A lone tryptophan, set in a helix near a short stretch of β-sheet, marks the site considered here on a YlxR domain-containing protein from Chloroflexota. The binder is a nanobody, with residues numbered sequentially along the chain. All structures and binding outcomes are computed, and none is measured.

Target sequence: MPSAKPRRRPHLPQRTCVGCRQVLAKRSLTRVVRGPEGVRVDPSGKAPGRGAYVHDQGSCWEAALRGPLARALRTELSSEVRVALAAHAASLRAEAHG

Starting nanobody: EVQLVESGGGVVQPGGSLRLSCAASGFTISTNNMYWYRQAAGIERELIASIVKDGKTVYADSVKGRFTISRDNSENTMYLQMNSLRAEDTGLYYCVKIPPWGGPIIGFNVVWGQGTLVTVSS

Co-folded model of the target and the binder:
């Protein structure tokens, strides 16, 4: 018989943050998805469509908005999406400065 | 129903000051993160000032040191004090509430007022 597999931690999915390019556990990242009705945040991780992942901190959202998020989703971001994500990034920066 | 009403815009010379107001109804400003945006002709909307529910603030580099966001919780009103105004500050100014993220799928439902026009001209 083949040898028993070594004991391992449970496998946790990993994804790359499009803002900082670090590989992180998927559950520590926020998924943004392109669906038939446009781009939105997907907290479940299960929405159908092309997704991209961002580390939920202000600097990563700001970097993602400069181009990498649109490229990963292969779509331009509407002004509504850009407004909402910029506001989210600013609130994270404000909370971190406490 | 959530409503935001901006006021206080007007025409001012370079170097002047204005104070904008944002009166809120249907929710409590002090328990929400609140934002000021502006839009000049031919330019995308710009986030210029934020105040989070614990009172901390963040400003865009273009306005830092000149603009101050504040709120009066007893009047459920947010303010933007604008000093040392420049021609490039001309635009339509909006206060904005963005719903918190949560639930299985979330769209971006930004709540805007009509905006208040600021014109800086000599």
């Amino acid at each position: 018989m083949p040898s028993a597999k070594p004991r391992r931690r449970p496998h946790l999915p990993q994804r790359t943050c499009v803002g900082c390019r670090q590989v992180l556990a998927k559950r520590s990242l926020t998924r943004v998805v392109r669906g038939p009705e446009g781009v939105r945040v997907d907290p479940s991780g299960k929405a159908p469509g092309r997704g991209a992942y961002v580390h939920d901190q202000g600097s990563c959202w700001e970097a993602a908005l400069r181009g990498p998020l649109a490229r990963a989703l292969r779509t331009e971001l509407s002004s509504e999406v850009r407004v909402a994500l910029a506001a989210h990034a600013a609130s994270l920066r404000a909370e971190a400065h406490g | 129903e959530v409503q935001l009403v901006e006021s206080g815009g007007g025409v001012v010379q370079p170097g002047g000051s204005l104070r904008l107001s944002c009166a809120a109804s249907g929710f409590t400003i002090s328990t929400n993160n609140m934002y000021w945006y502006r839009q000049a002709a031919g330019i995308e909307r710009e986030l210029i000032a934020s105040i989070v529910k614990d009172g901390k603030t963040v400003y865009a580099d273009s306005v830092k040191g000149r603009f101050t966001i504040s709120r009066d919780n007893s009047e459920n009103t947010m303010y933007l004090q604008m000093n040392s105004l420049r021609a490039e500050d001309t635009g339509l100014y909006y206060c904005v509430k963005i719903p918190p993220w949560g639930g299985p799928i979330i769209g971006f439902n930004v709540v805007w007022g009509q905006g208040t026009l600021v014109t800086v001209s000599s």

Initially, the binder's framework, CDR1 and CDR2 line the target's C-terminal helix, with binder Y37 on target V83 and binder E44 paired with target R82. CDR3 reaches across to target V41 and W61. Each design is made from, and compared with, the best so far, called the baseline.

Predicted affinity for P to Y at position 104 with V to H at position 110 is severely compromised. In the baseline CDR3, P104 grazes target D42 and S44, and V110 rests on target V83. The variant cannot be placed reliably, so its contacts implicate neither mutation individually.

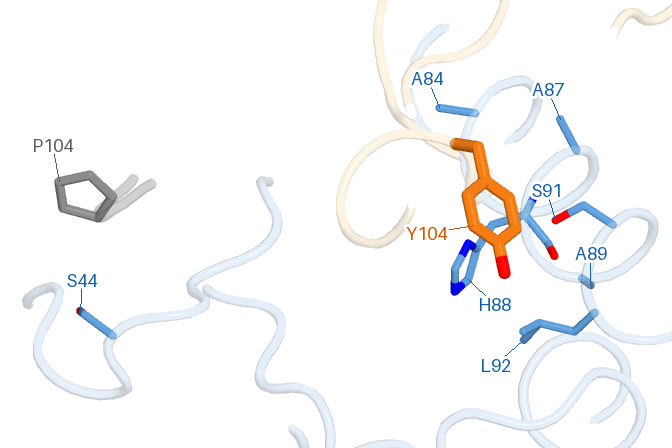
P to Y at position 104, overlaid on the earlier pose near target S44, H88 and S91, with the old side chain gray, the new orange and target residues blue. The close-ups each come from a single predicted structure, whose polar contacts are dashed; the text follows the consensus of the predictions, so the two can differ.

Owing to W to S at position 101 and I to F at position 105, the modelled complex weakens. Binder W101 lies against target T30, V41, W61, L85 and H88, while I105 skims target R40. Serine would cover less of this largely nonpolar patch, but the new pose is uncertain and the mutations cannot be separated.

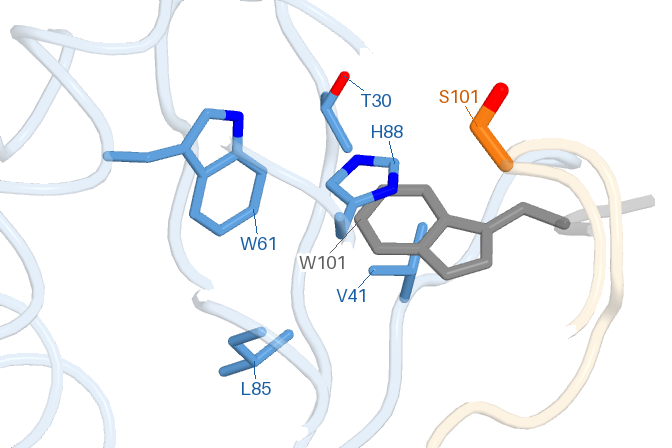
W to S at position 101, with target T30, V41, W61, L85 and H88.

With I to Y at position 105, the binder is predicted to hold the target more tightly. The tyrosine only brushes target E37, V39 and R40. However, binder I106 now meets V39 and R40 and forms a backbone hydrogen bond with V39, while binder F108 leaves target R40, V41 and V81. The benefit may therefore come from CDR3 resettling along the target strand. This design becomes the baseline.

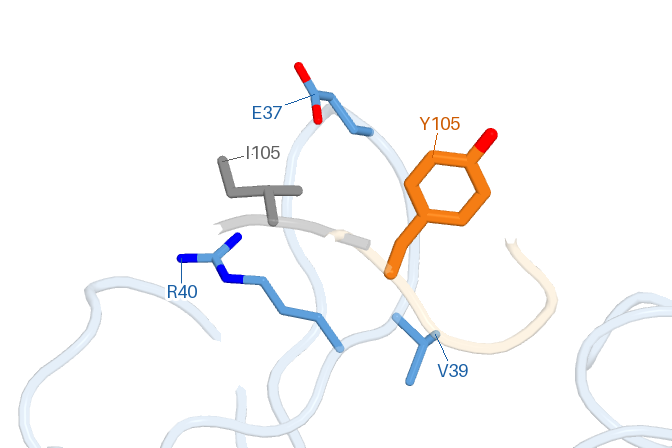
I to Y at position 105, overlaid on the new pose, with target E37, V39 and R40.

Against the baseline, the variant with I to M at position 98 and V to W at position 110 ranks far lower for predicted binding. Binder I98 sits on target V83, A84 and A87, and V110 lies at the edge of target E80. No reliable pose emerges, perhaps because longer or bulkier side chains crowd this helix face.

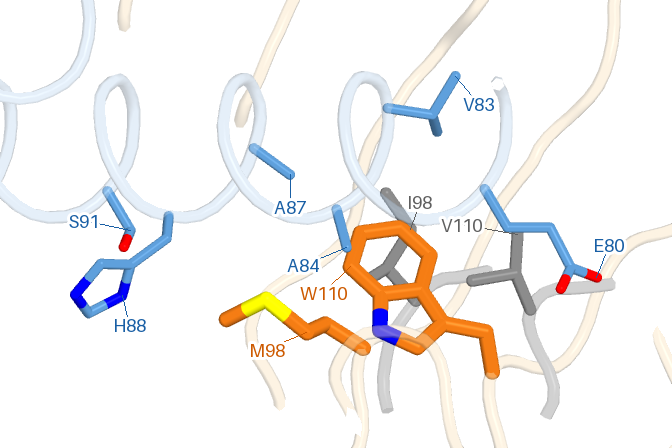
I to M at position 98 and V to W at position 110, with target E80, V83, A84 and A87.

S to D at position 50 counts as a loss for predicted binding. This CDR2 serine lightly touches target A90, whereas aspartate finds no stable partner. Binder L47 also loses target A86, and V52 loses target S91 and A94. A carboxylate is plausibly costly to bury against alanine.

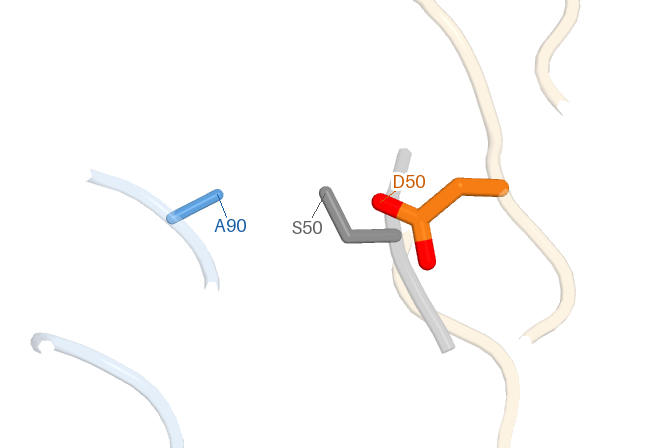
S to D at position 50, with target A90.

Predicted affinity for V to E at position 58 is essentially unaltered. The CDR2 glutamate retains valine's contacts with target A90, R93 and A94, adding a salt bridge to R93 and a hydrogen bond to target H97. The cost of stripping water from these groups may offset their pairing.

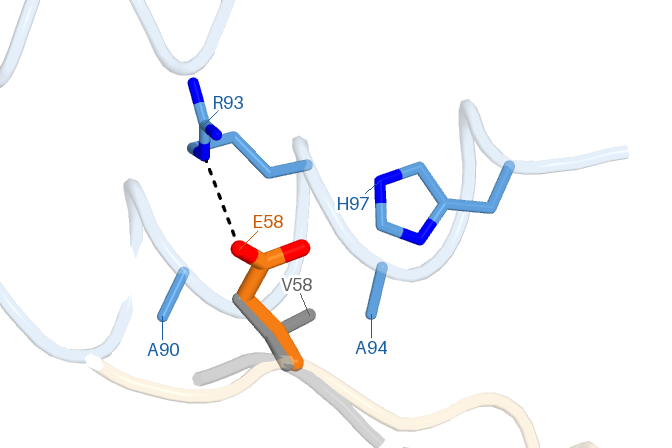
V to E at position 58, with target A90, R93, A94 and H97.

After G to E at position 107, the modelled complex is about as stable as before. Glycine skims target E80 and A84, whereas glutamate meets target G38 and V81 and hydrogen-bonds to the V39 backbone. Losses elsewhere, including the salt bridge from binder E44 to target R82, may cancel these gains.

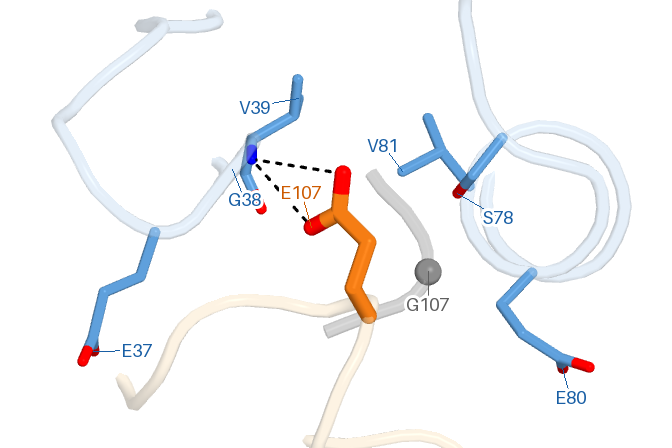
G to E at position 107, overlaid on the new pose, with target G38, V39, E80 and V81.

With K to T at position 56, the binder is expected to bind much like the baseline. The shorter CDR2 side chain keeps target A94 but no longer reaches the target's terminal G98, suggesting that this peripheral contact contributes little.

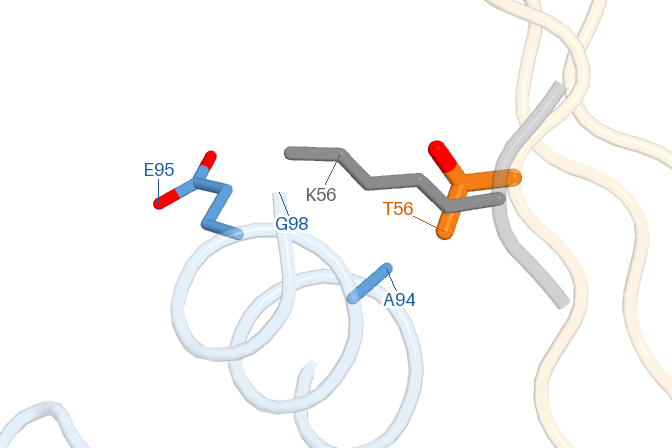
K to T at position 56, with target A94, E95 and G98.

Compared with the baseline, G to N at position 107 ranks lower for predicted binding. Asparagine gains a hydrogen bond to target R40, but the pose shifts, and binder I106 loses its packing on target V39 and R40 and its backbone bond to V39. The new bond appears a poor substitute for that strand pairing.

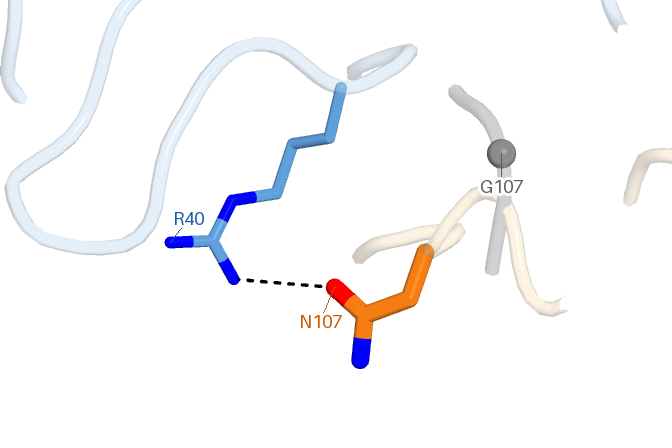
G to N at position 107, overlaid on the new pose, with target R40.

V to I at position 110 counts as a gain for predicted binding. Valine scarcely reaches target E80, whereas isoleucine rests against it, although binder I98 loses target V83. The extra carbon probably fills a small gap beside the helix. The mutation joins Y105 in the baseline.

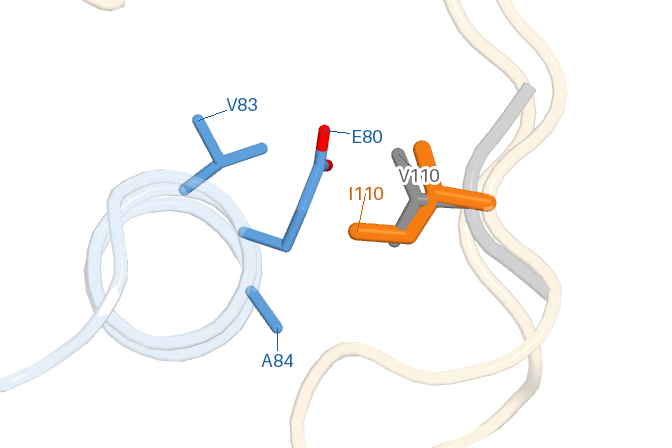
V to I at position 110, with target E80, V83 and A84.

Predicted affinity for Y to I at position 105 is sharply reduced. In this baseline, tyrosine lies along target E37, G38 and R40, while isoleucine meets target R40 and A47. Binder I106 loses its backbone bond to target V39 and its packing on V39 and V41. This reversal supports the idea that tyrosine holds its neighbour against the strand.

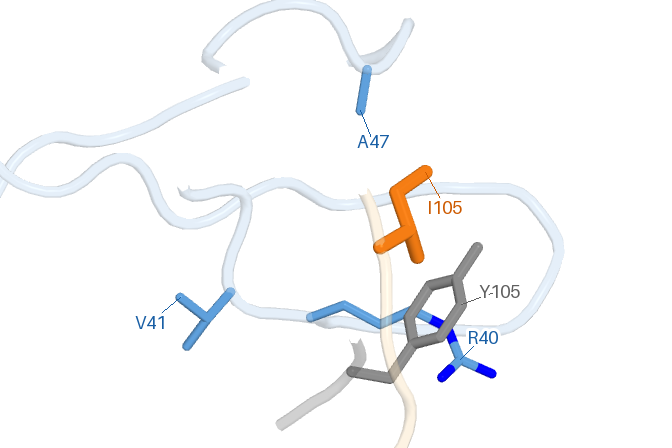
Y to I at position 105, overlaid on the new pose, with target R40, V41 and A47.

Owing to Y to T at position 105 and I to F at position 106, the modelled complex weakens. Threonine keeps none of tyrosine's contacts. Phenylalanine touches target V41, A84 and L85 but lacks isoleucine's backbone bond to V39. Either mutation could be responsible for the lost pairing.

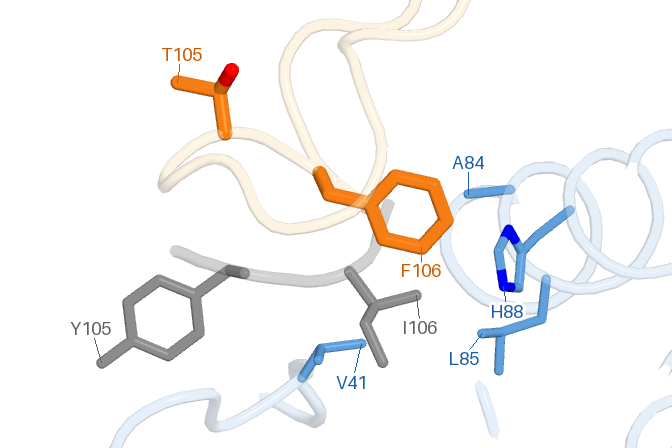
Y to T at position 105 and I to F at position 106, overlaid on the new pose, with target V41, A84, L85 and H88.

With W to T at position 101 and Y to I at position 105, the binder is predicted to bind far more loosely. Neither replacement keeps a steady contact, and binder I106 again loses its bond to target V39. Removing both rings seems to loosen CDR3, although the mutation at 105 is already very damaging alone.

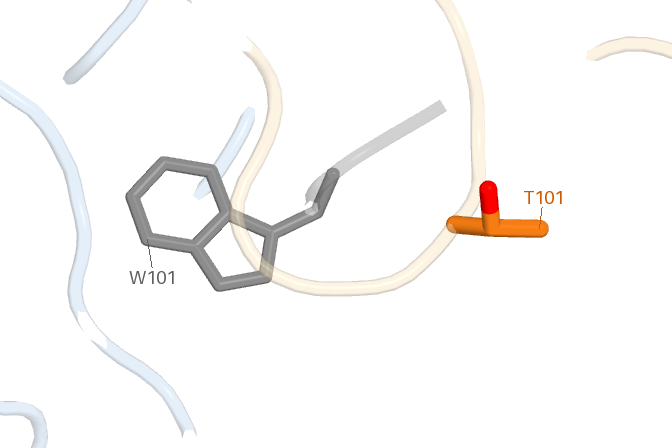
W to T at position 101, overlaid on the new pose, with no target residue close enough to draw.

Benchmarked against the baseline, the variant with N to Y at position 32 and W to T at position 101 ranks about equally for predicted binding. Position 32, in CDR1, has no stable contact before or after. T101 keeps target H88 but gives up V41, W61 and L85. The contacts do not explain this tolerance, and compensation by binder Y32 is untested.

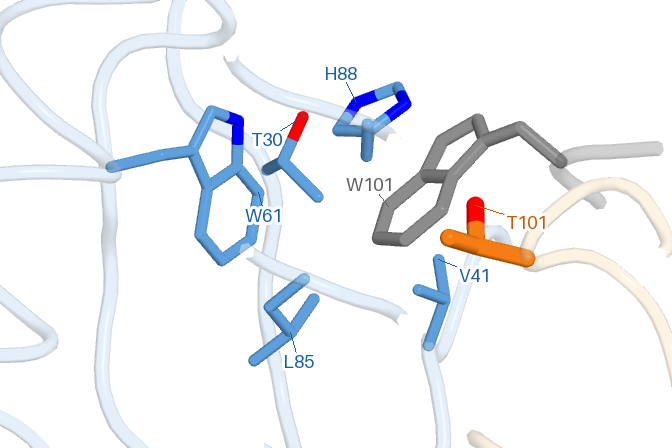
W to T at position 101, with target T30, V41, W61, L85 and H88.

S to T at position 50 with I to L at position 110 counts as a gain for predicted binding. Threonine settles on target A90, which serine only grazes, and binder V58 gains contact there too. Leucine keeps target E80 and adds V83. Both plausibly improve the nonpolar fit along the helix, though neither is tested alone. Both enter the baseline.

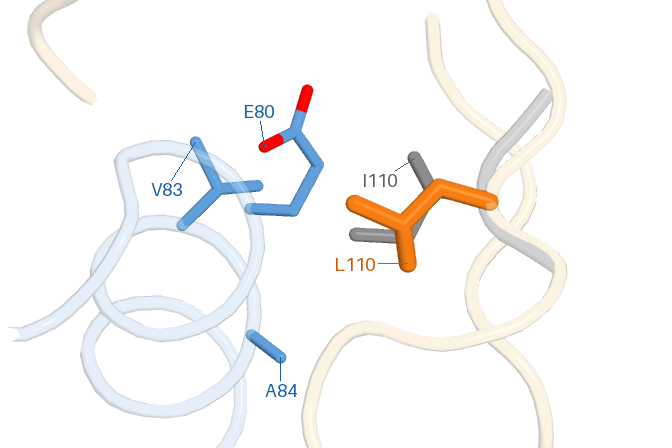
I to L at position 110, with target E80, V83 and A84.

Predicted affinity for W to T at position 101 with Y to I at position 105, now on the updated baseline, is severely compromised. T101 leaves tryptophan's patch and merely brushes target S91. Position 105 moves from target E37 and R40 to A84, L85 and H88, and binder I106 loses its bond to target V39, suggesting a loop out of register.

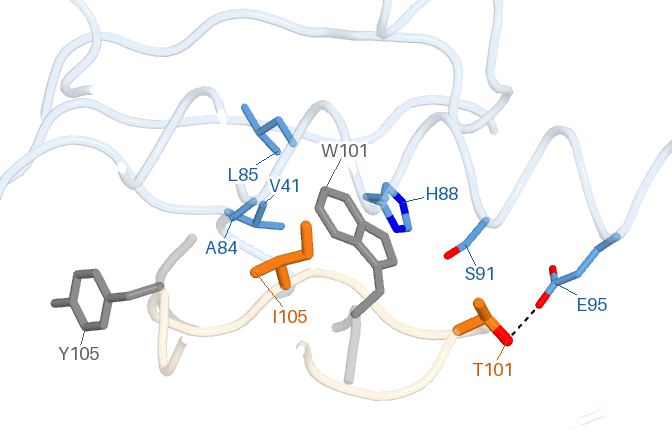
W to T at position 101 and Y to I at position 105, overlaid on the new pose, with target A84, L85, H88 and S91.

Owing to I to L at position 106 and G to R at position 107, the modelled complex weakens. Isoleucine bonds to the target V39 backbone and contacts V39, R40, V41, V81 and L85, whereas leucine only skims R40 and V41. Arginine trades glycine's light helix contacts for a glancing one with target R40. Altered branching or charge repulsion could each contribute.

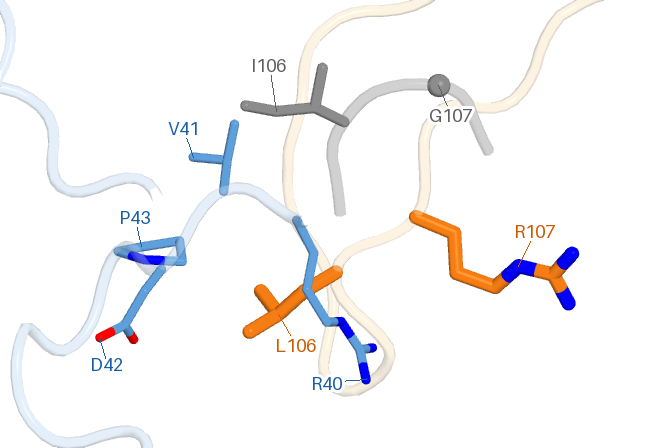
I to L at position 106 and G to R at position 107, overlaid on the new pose, with target R40, V41, D42 and P43.

The best design carries S to T at position 50, I to Y at position 105 and V to L at position 110. It ranks far above the start for predicted binding, and its interface is modelled with confidence.

Final nanobody: EVQLVESGGGVVQPGGSLRLSCAASGFTISTNNMYWYRQAAGIERELIATIVKDGKTVYADSVKGRFTISRDNSENTMYLQMNSLRAEDTGLYYCVKIPPWGGPYIGFNLVWGQGTLVTVSS

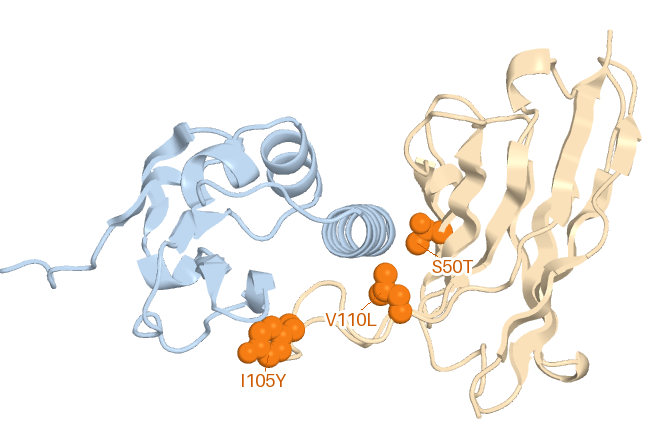
The final complex, with the target pale blue, the binder pale orange and side chains that differ from the start as orange spheres.

The predictions favor a binder that engages both the target's strand and its C-terminal helix. At the strand, they favor tyrosine at binder position 105 and isoleucine at 106, with a backbone hydrogen bond to target V39. Every design that loses this bond ranks lower. Binder W101 covers the patch around target W61, though threonine is tolerated there alongside Y32.

Along the helix, they favor modest, uncharged side chains: threonine at 50 against target A90 and leucine at 110 against target E80 and V83. Binder Y35, Y37, E44 and W112 also contact the helix but are not varied. They disfavor aspartate at 50, asparagine at 107 and isoleucine at 105, and, on the evidence of paired mutations only, rings at 110 and replacements for I106. Added polar contacts from positions 58 and 107 bring no predicted advantage.